Student: The target is a DUF3253 domain-containing protein from an Anaerolineales bacterium: MNEKPSRLHKQQKVKKKKKRLDEPVVIERIMALCHAVGPTKSITPQQVAAALDEEDWHSYLRPVRVAAAKLARDGRIEILRKGKPVDPDDFKGVIRLRLSSRDEEE

The starting nanobody, numbered sequentially rather than by an antibody scheme, is: QVQLQESGGGLVQPGGSLRLSCAASGFTSSIEYMRWYRQAPGEEREFVAFIFISSGSTNYADSVKGRFTISRDNGKNTLYLQMNSLKPEDTAVYFCVADTTSRTVSWGQGTQVTVSS

How does it sit?

Tutor: All structures and outcomes here are predictions, which real binding may not follow. The nanobody lies against a target helix. Its Tyr33 and Arg35 hydrogen-bond to target His35, with Tyr37 and Phe47 alongside. In CDR2, Phe50 and Asn59 rest on target Ala32, while Phe52 and Ser55 meet target Glu28. Binder Glu32 forms a salt bridge with target Arg76, and Arg103 in CDR3 reaches the backbone of target Asp74.

Student: Call the best design so far the parent. How does T104H compare with it?

Tutor: Predicted affinity matches closely, so the parent stays. Neither threonine nor histidine makes steady target contact from this CDR3 position.

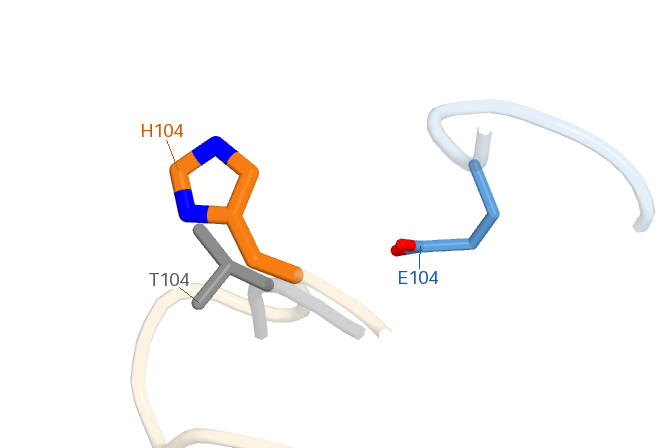
T104H near target Glu104, with the old side chain gray, the new one orange and the target blue. In every panel, a dashed line is a polar contact in that particular model; only those that persist from model to model count as bonds in the text.

Student: Does F50M weaken or strengthen binding?

Tutor: It greatly strengthens predicted binding and becomes the parent. Methionine covers target Ala32 and His35 as phenylalanine did, and binder Asn59 gains a hydrogen bond to Ala32's backbone. A flexible chain may fit this helix better than a rigid ring.

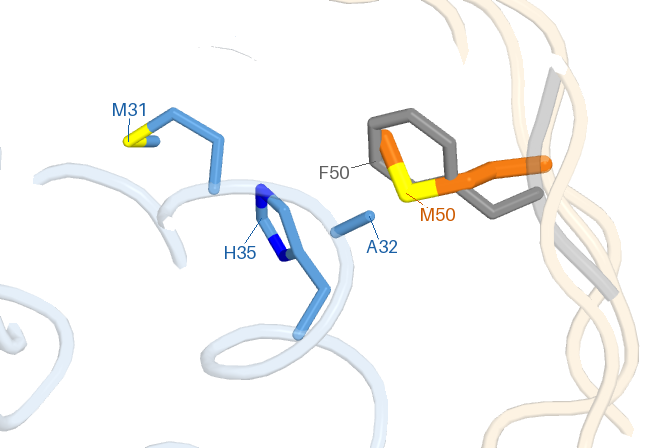
F50M beside target Met31, Ala32 and His35.

Student: Is N59M+V105Y+S106R an upgrade?

Tutor: Yes, a predicted upgrade, and all three carry forward. Met59 gives up hydrogen bonds to target Arg29 and Ala32 for nonpolar contact with Ala32, Leu33 and Ala36. Two previously idle CDR3 positions engage the target's acidic tail: Tyr105 lies along Arg102 to Glu104 and pairs backbones with the tail, while Arg106 meets Glu105. The credit cannot be divided among them.

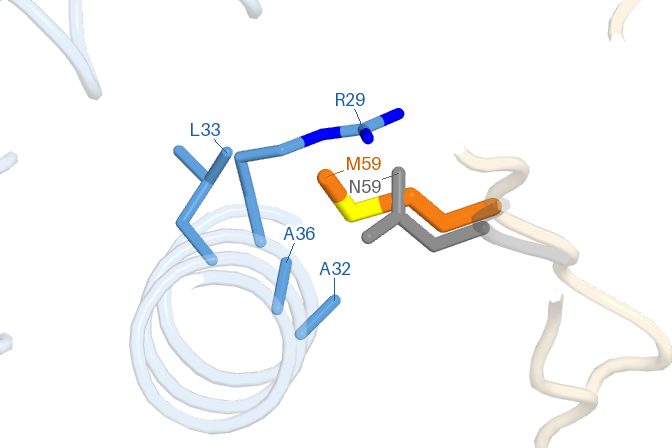
N59M with target Arg29, Ala32, Leu33 and Ala36.

Student: Can Y33Q+R35K+Y105W be regarded as beneficial?

Tutor: No, it is predicted to be highly detrimental, with no reliable pose. Both hydrogen-bonding partners of target His35 in CDR1 change, as does a ring lying on the tail, so the cause is unresolved.

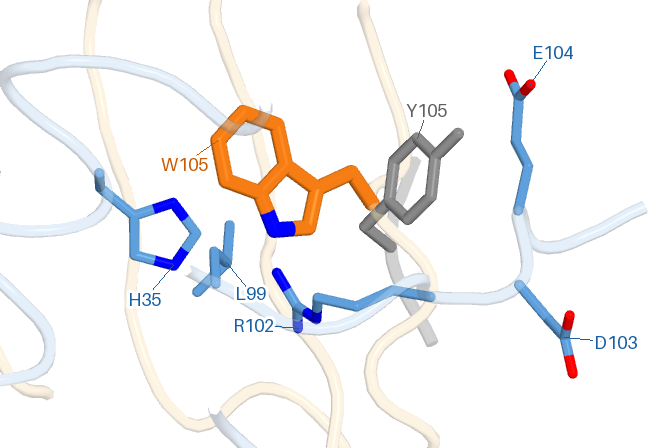
Y105W overlaid on the parent's pose, near target Arg102, Asp103 and Glu104.

Student: Comment on whether F52Y+T104H+R106K favours binding.

Tutor: It strongly disfavours modelled binding, and placement becomes uncertain. In the parent, Phe52 touches target Glu28, while Thr104 and Arg106 touch target Glu105. Even conservative substitutions can evidently be costly in combination.

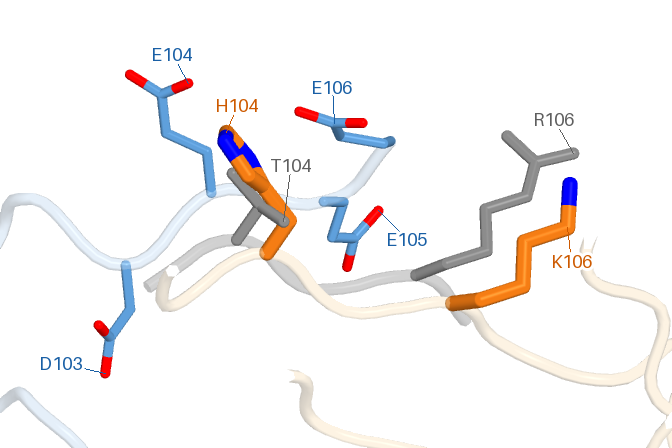
T104H+R106K beside target Asp103 through Glu106.

Student: How does F52L+S55I+R103S compare with the parent?

Tutor: It falls far short in predicted affinity, without a trustworthy pose. Isoleucine cannot supply Ser55's hydrogen bond to target Glu28, the neighbouring ring is gone, and serine may be too short to replace Arg103 at target Gly75.

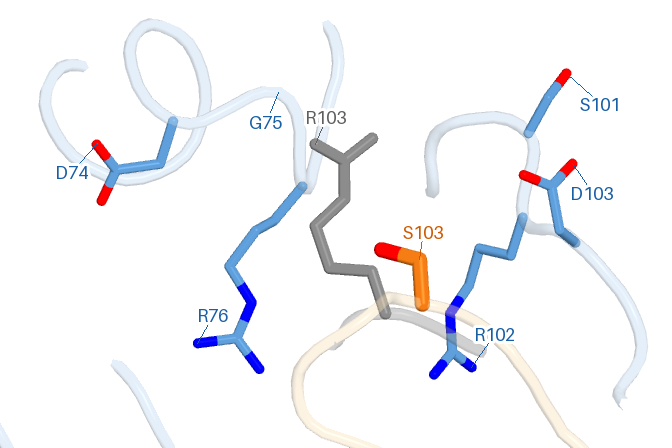
R103S overlaid on the parent's pose, near target Asp74, Gly75 and Arg76.

Student: Does R35L weaken or strengthen binding?

Tutor: It weakens predicted binding. Leucine still touches target His35 but cannot hydrogen-bond to it, and binder Tyr105 loses some tail contact. Binder Tyr37 switches its bond to His35's side chain and Arg45 pairs with target Glu104, apparently without compensating.

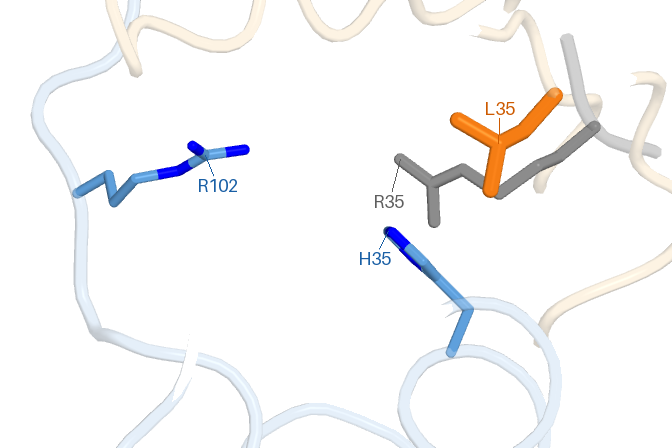
R35L with target His35 and Arg102.

Student: Is Y105F an upgrade?

Tutor: No, it is a predicted sideways move, so tyrosine stays. Phenylalanine keeps the same packing and backbone hydrogen bonds along the target's tail, suggesting that the hydroxyl adds little.

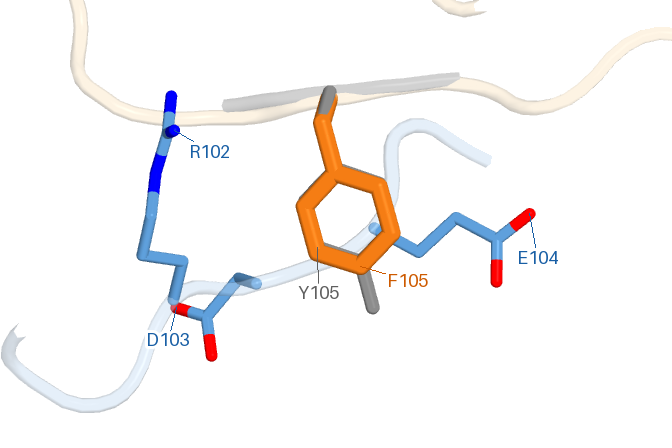
Y105F along target Arg102, Asp103 and Glu104.

Student: Can F27Y+M50V+F52Y be regarded as beneficial?

Tutor: No, it is computed to be very detrimental, and no dependable pose emerges. Binder Phe27 has no steady target contact, so suspicion falls on the shorter, branched Val50 over target Ala32 and His35, or the added hydroxyl near target Glu28.

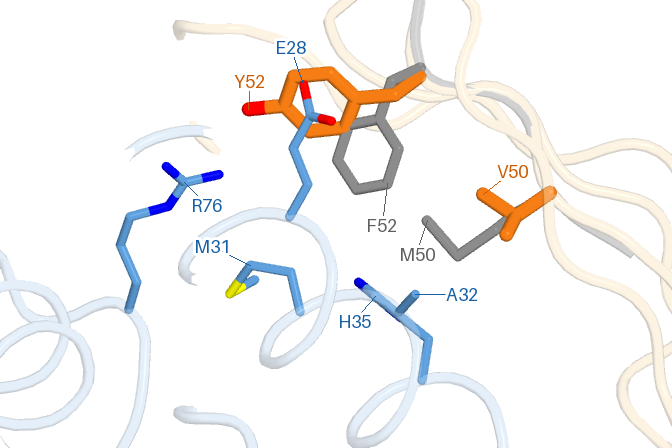
M50V+F52Y overlaid on the parent's pose, near target Glu28, Ala32 and His35.

Student: Does T58N+D99N+T104H favour or disfavour binding?

Tutor: It favours predicted binding and becomes the parent. Binder residue 58, which only grazed target Arg29, now bonds to it through its backbone. His104 trades threonine's hydrogen bond to target Glu105 for packing on Glu104 and Glu106. Asn99 forfeits a salt bridge to target Arg102, but shedding negative charge may suit the acidic tail. T104H alone was neutral in an earlier parent, and its share here is unknown.

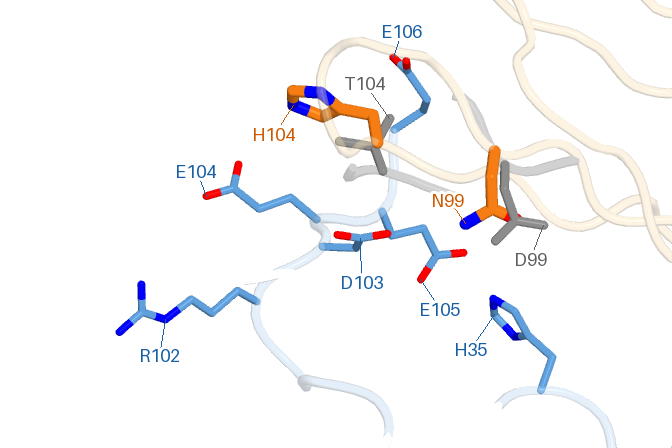
D99N+T104H with target His35 and Arg102 through Glu106.

Student: How does M50F+F52K+H104R compare?

Tutor: Its predicted affinity falls well short, with no settled pose. It undoes the helpful methionine, removes the ring at target Glu28 and replaces a tail contact. Offering positive charges to nearby glutamates is not enough.

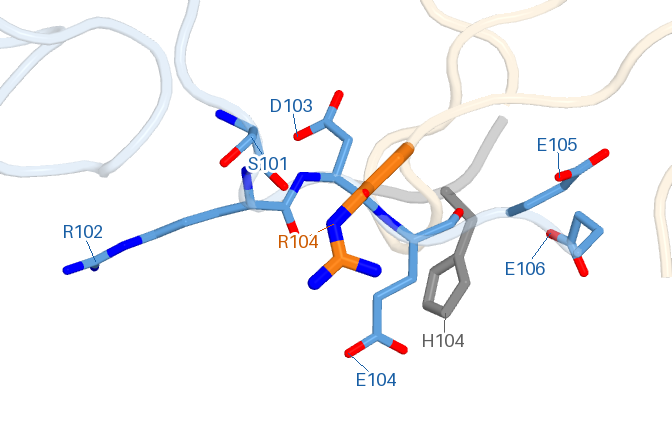
H104R overlaid on the parent's pose, near target Glu104, Glu105 and Glu106.

Student: Does F52L+S57D+Y105F weaken or strengthen binding?

Tutor: It sharply weakens modelled binding, leaving the pose unclear. Binder Ser57, which hydrogen-bonds to target Arg29, changes along with Phe52. Since Y105F was tolerated earlier, these CDR2 substitutions are the likelier causes.

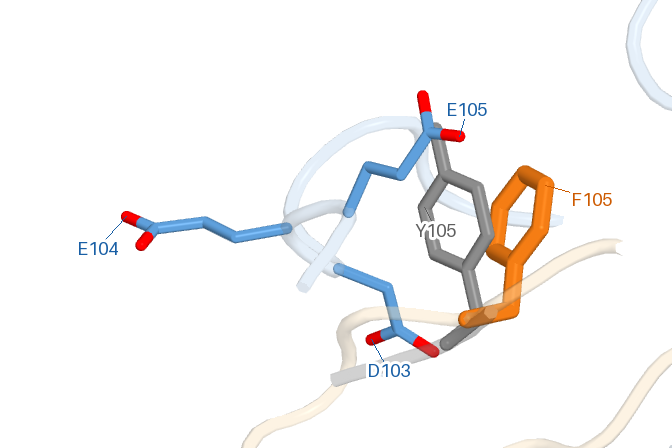
Y105F overlaid on the parent's pose, along target Asp103, Glu104 and Glu105.

Student: Is F52N an upgrade?

Tutor: No, it is a large predicted downgrade, with no convincing pose. This isolates Phe52: its packing against target Glu28 looks modest, yet a small polar amide cannot replace it.

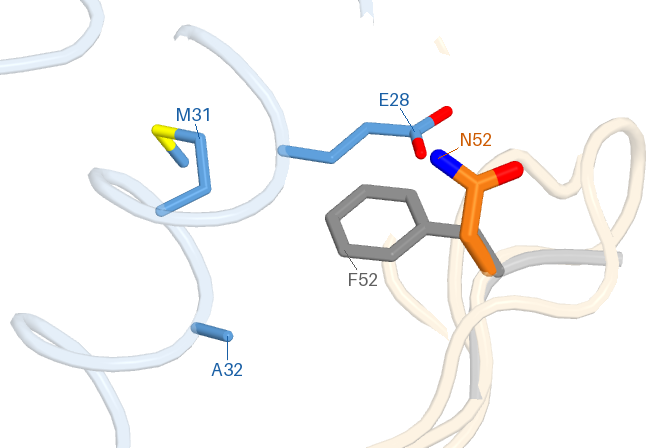
F52N overlaid on the parent's pose, near target Glu28, Met31 and Ala32.

Student: Can Y105F be regarded as beneficial in this parent?

Tutor: No, it is inconsequential for predicted binding, and the parent stays. Either ring lies along target Asp103 to Glu105, with backbone bonds to Glu104 and Glu106 that need no hydroxyl.

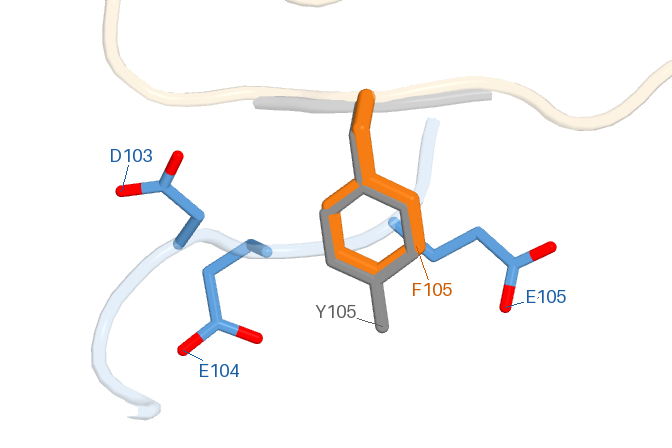
Y105F beside target Asp103, Glu104 and Glu105.

Student: Comment on whether F52Q+Y105R+R106K favours binding.

Tutor: It heavily disfavours computed binding, and the binder cannot be placed reliably. The rings facing target Glu28 and the tail both disappear, and Arg106's contact with target Glu106 may suffer. Losing Phe52 could be sufficient.

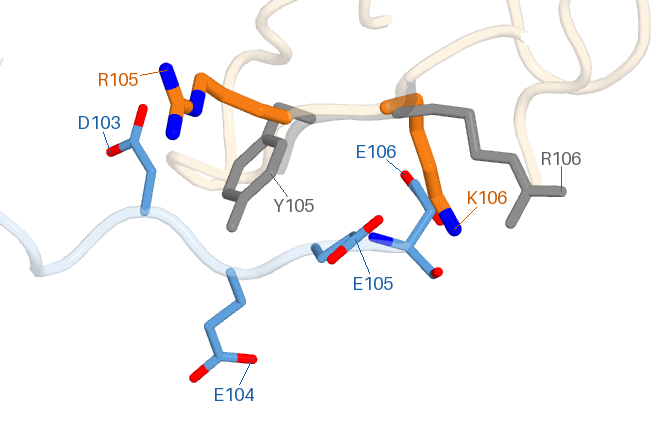
Y105R+R106K overlaid on the parent's pose, near target Asp103 through Glu106.

Student: How does F52L alone compare?

Tutor: It falls far below the parent in predicted affinity, with no credible pose. Hydrophobicity is therefore not enough against target Glu28; the flat ring probably matters. This could also explain both earlier mutants containing F52L.

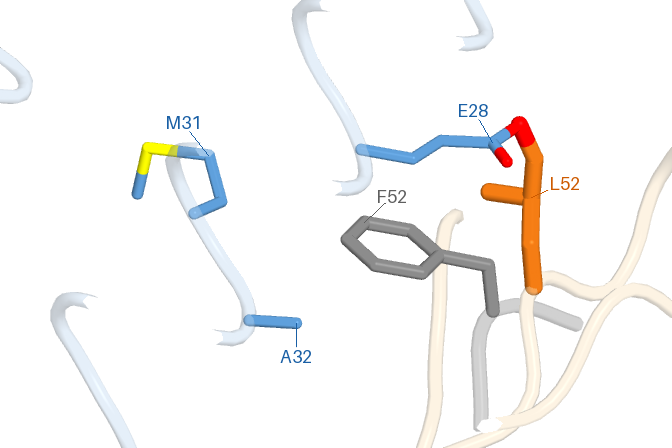
F52L beside target Glu28, Met31 and Ala32.

Student: Does R35Y+M50Y+R103M weaken or strengthen binding?

Tutor: It is expected to weaken it greatly, and the pose is unresolved. Two bulky rings may crowd target His35, and methionine cannot reproduce Arg103's side-chain hydrogen bond to the backbone of target Asp74.

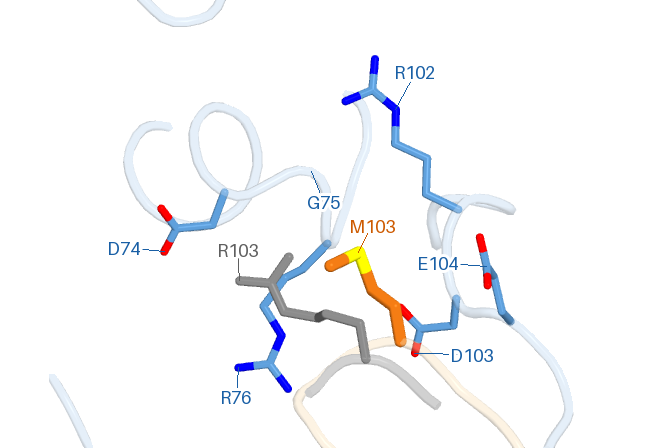
R103M overlaid on the parent's pose, near target Asp74, Gly75 and Arg76.

Student: Is R35L+T100N+Y105R an upgrade?

Tutor: No, it is a steep predicted downgrade, and the binder shifts. Arg105 forms salt bridges with target Asp103 and Glu104, but the backbone pairing there disappears. Leu35 again lacks the hydrogen bond to target His35, Asn100 loses a marginal tail contact, and binder Asn58 releases target Arg29.

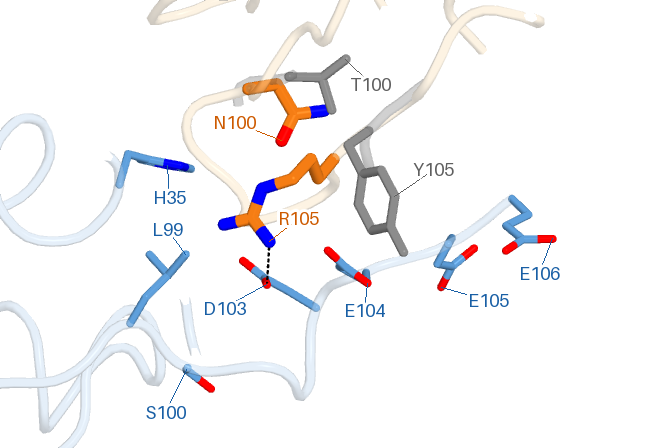
T100N+Y105R with target His35 and Asp103 through Glu106.

Student: Which design is best overall?

Tutor: The one carrying F50M+T58N+N59M+D99N+T104H+V105Y+S106R, predicted to bind far better than the start, with a confidently modelled interface: QVQLQESGGGLVQPGGSLRLSCAASGFTSSIEYMRWYRQAPGEEREFVAMIFISSGSNMYADSVKGRFTISRDNGKNTLYLQMNSLKPEDTAVYFCVANTTSRHYRWGQGTQVTVSS

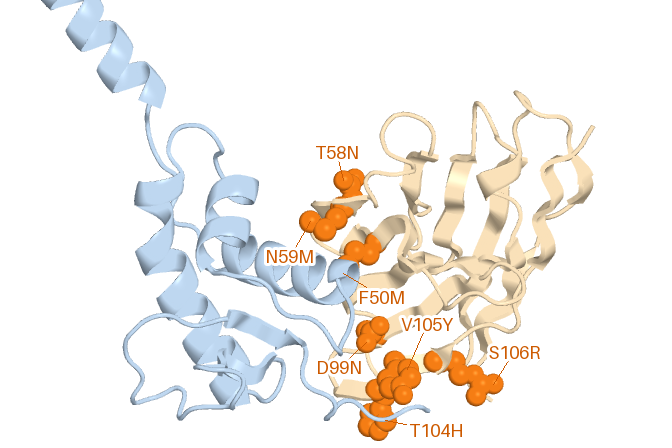
The final complex, with the target pale blue, the binder pale orange and substituted side chains as orange spheres.

Student: What does this target want from a binder?

Tutor: Along its helix, the predictions favour binder Phe52 against Glu28, flexible Met50 over Ala32 and His35, and Arg35 hydrogen-bonding to His35. The best design also keeps binder Tyr33 and Ser55 as polar partners and adds nonpolar Met59, though none is tested alone. Along the acidic tail, they favour backbone pairing with CDR3 and either tyrosine or phenylalanine at binder position 105, flanked by Arg103, His104 and Arg106. Avoid replacing Phe52, putting leucine at 35 or restoring phenylalanine at 50, and do not assume that extra salt bridges will make up for lost fit.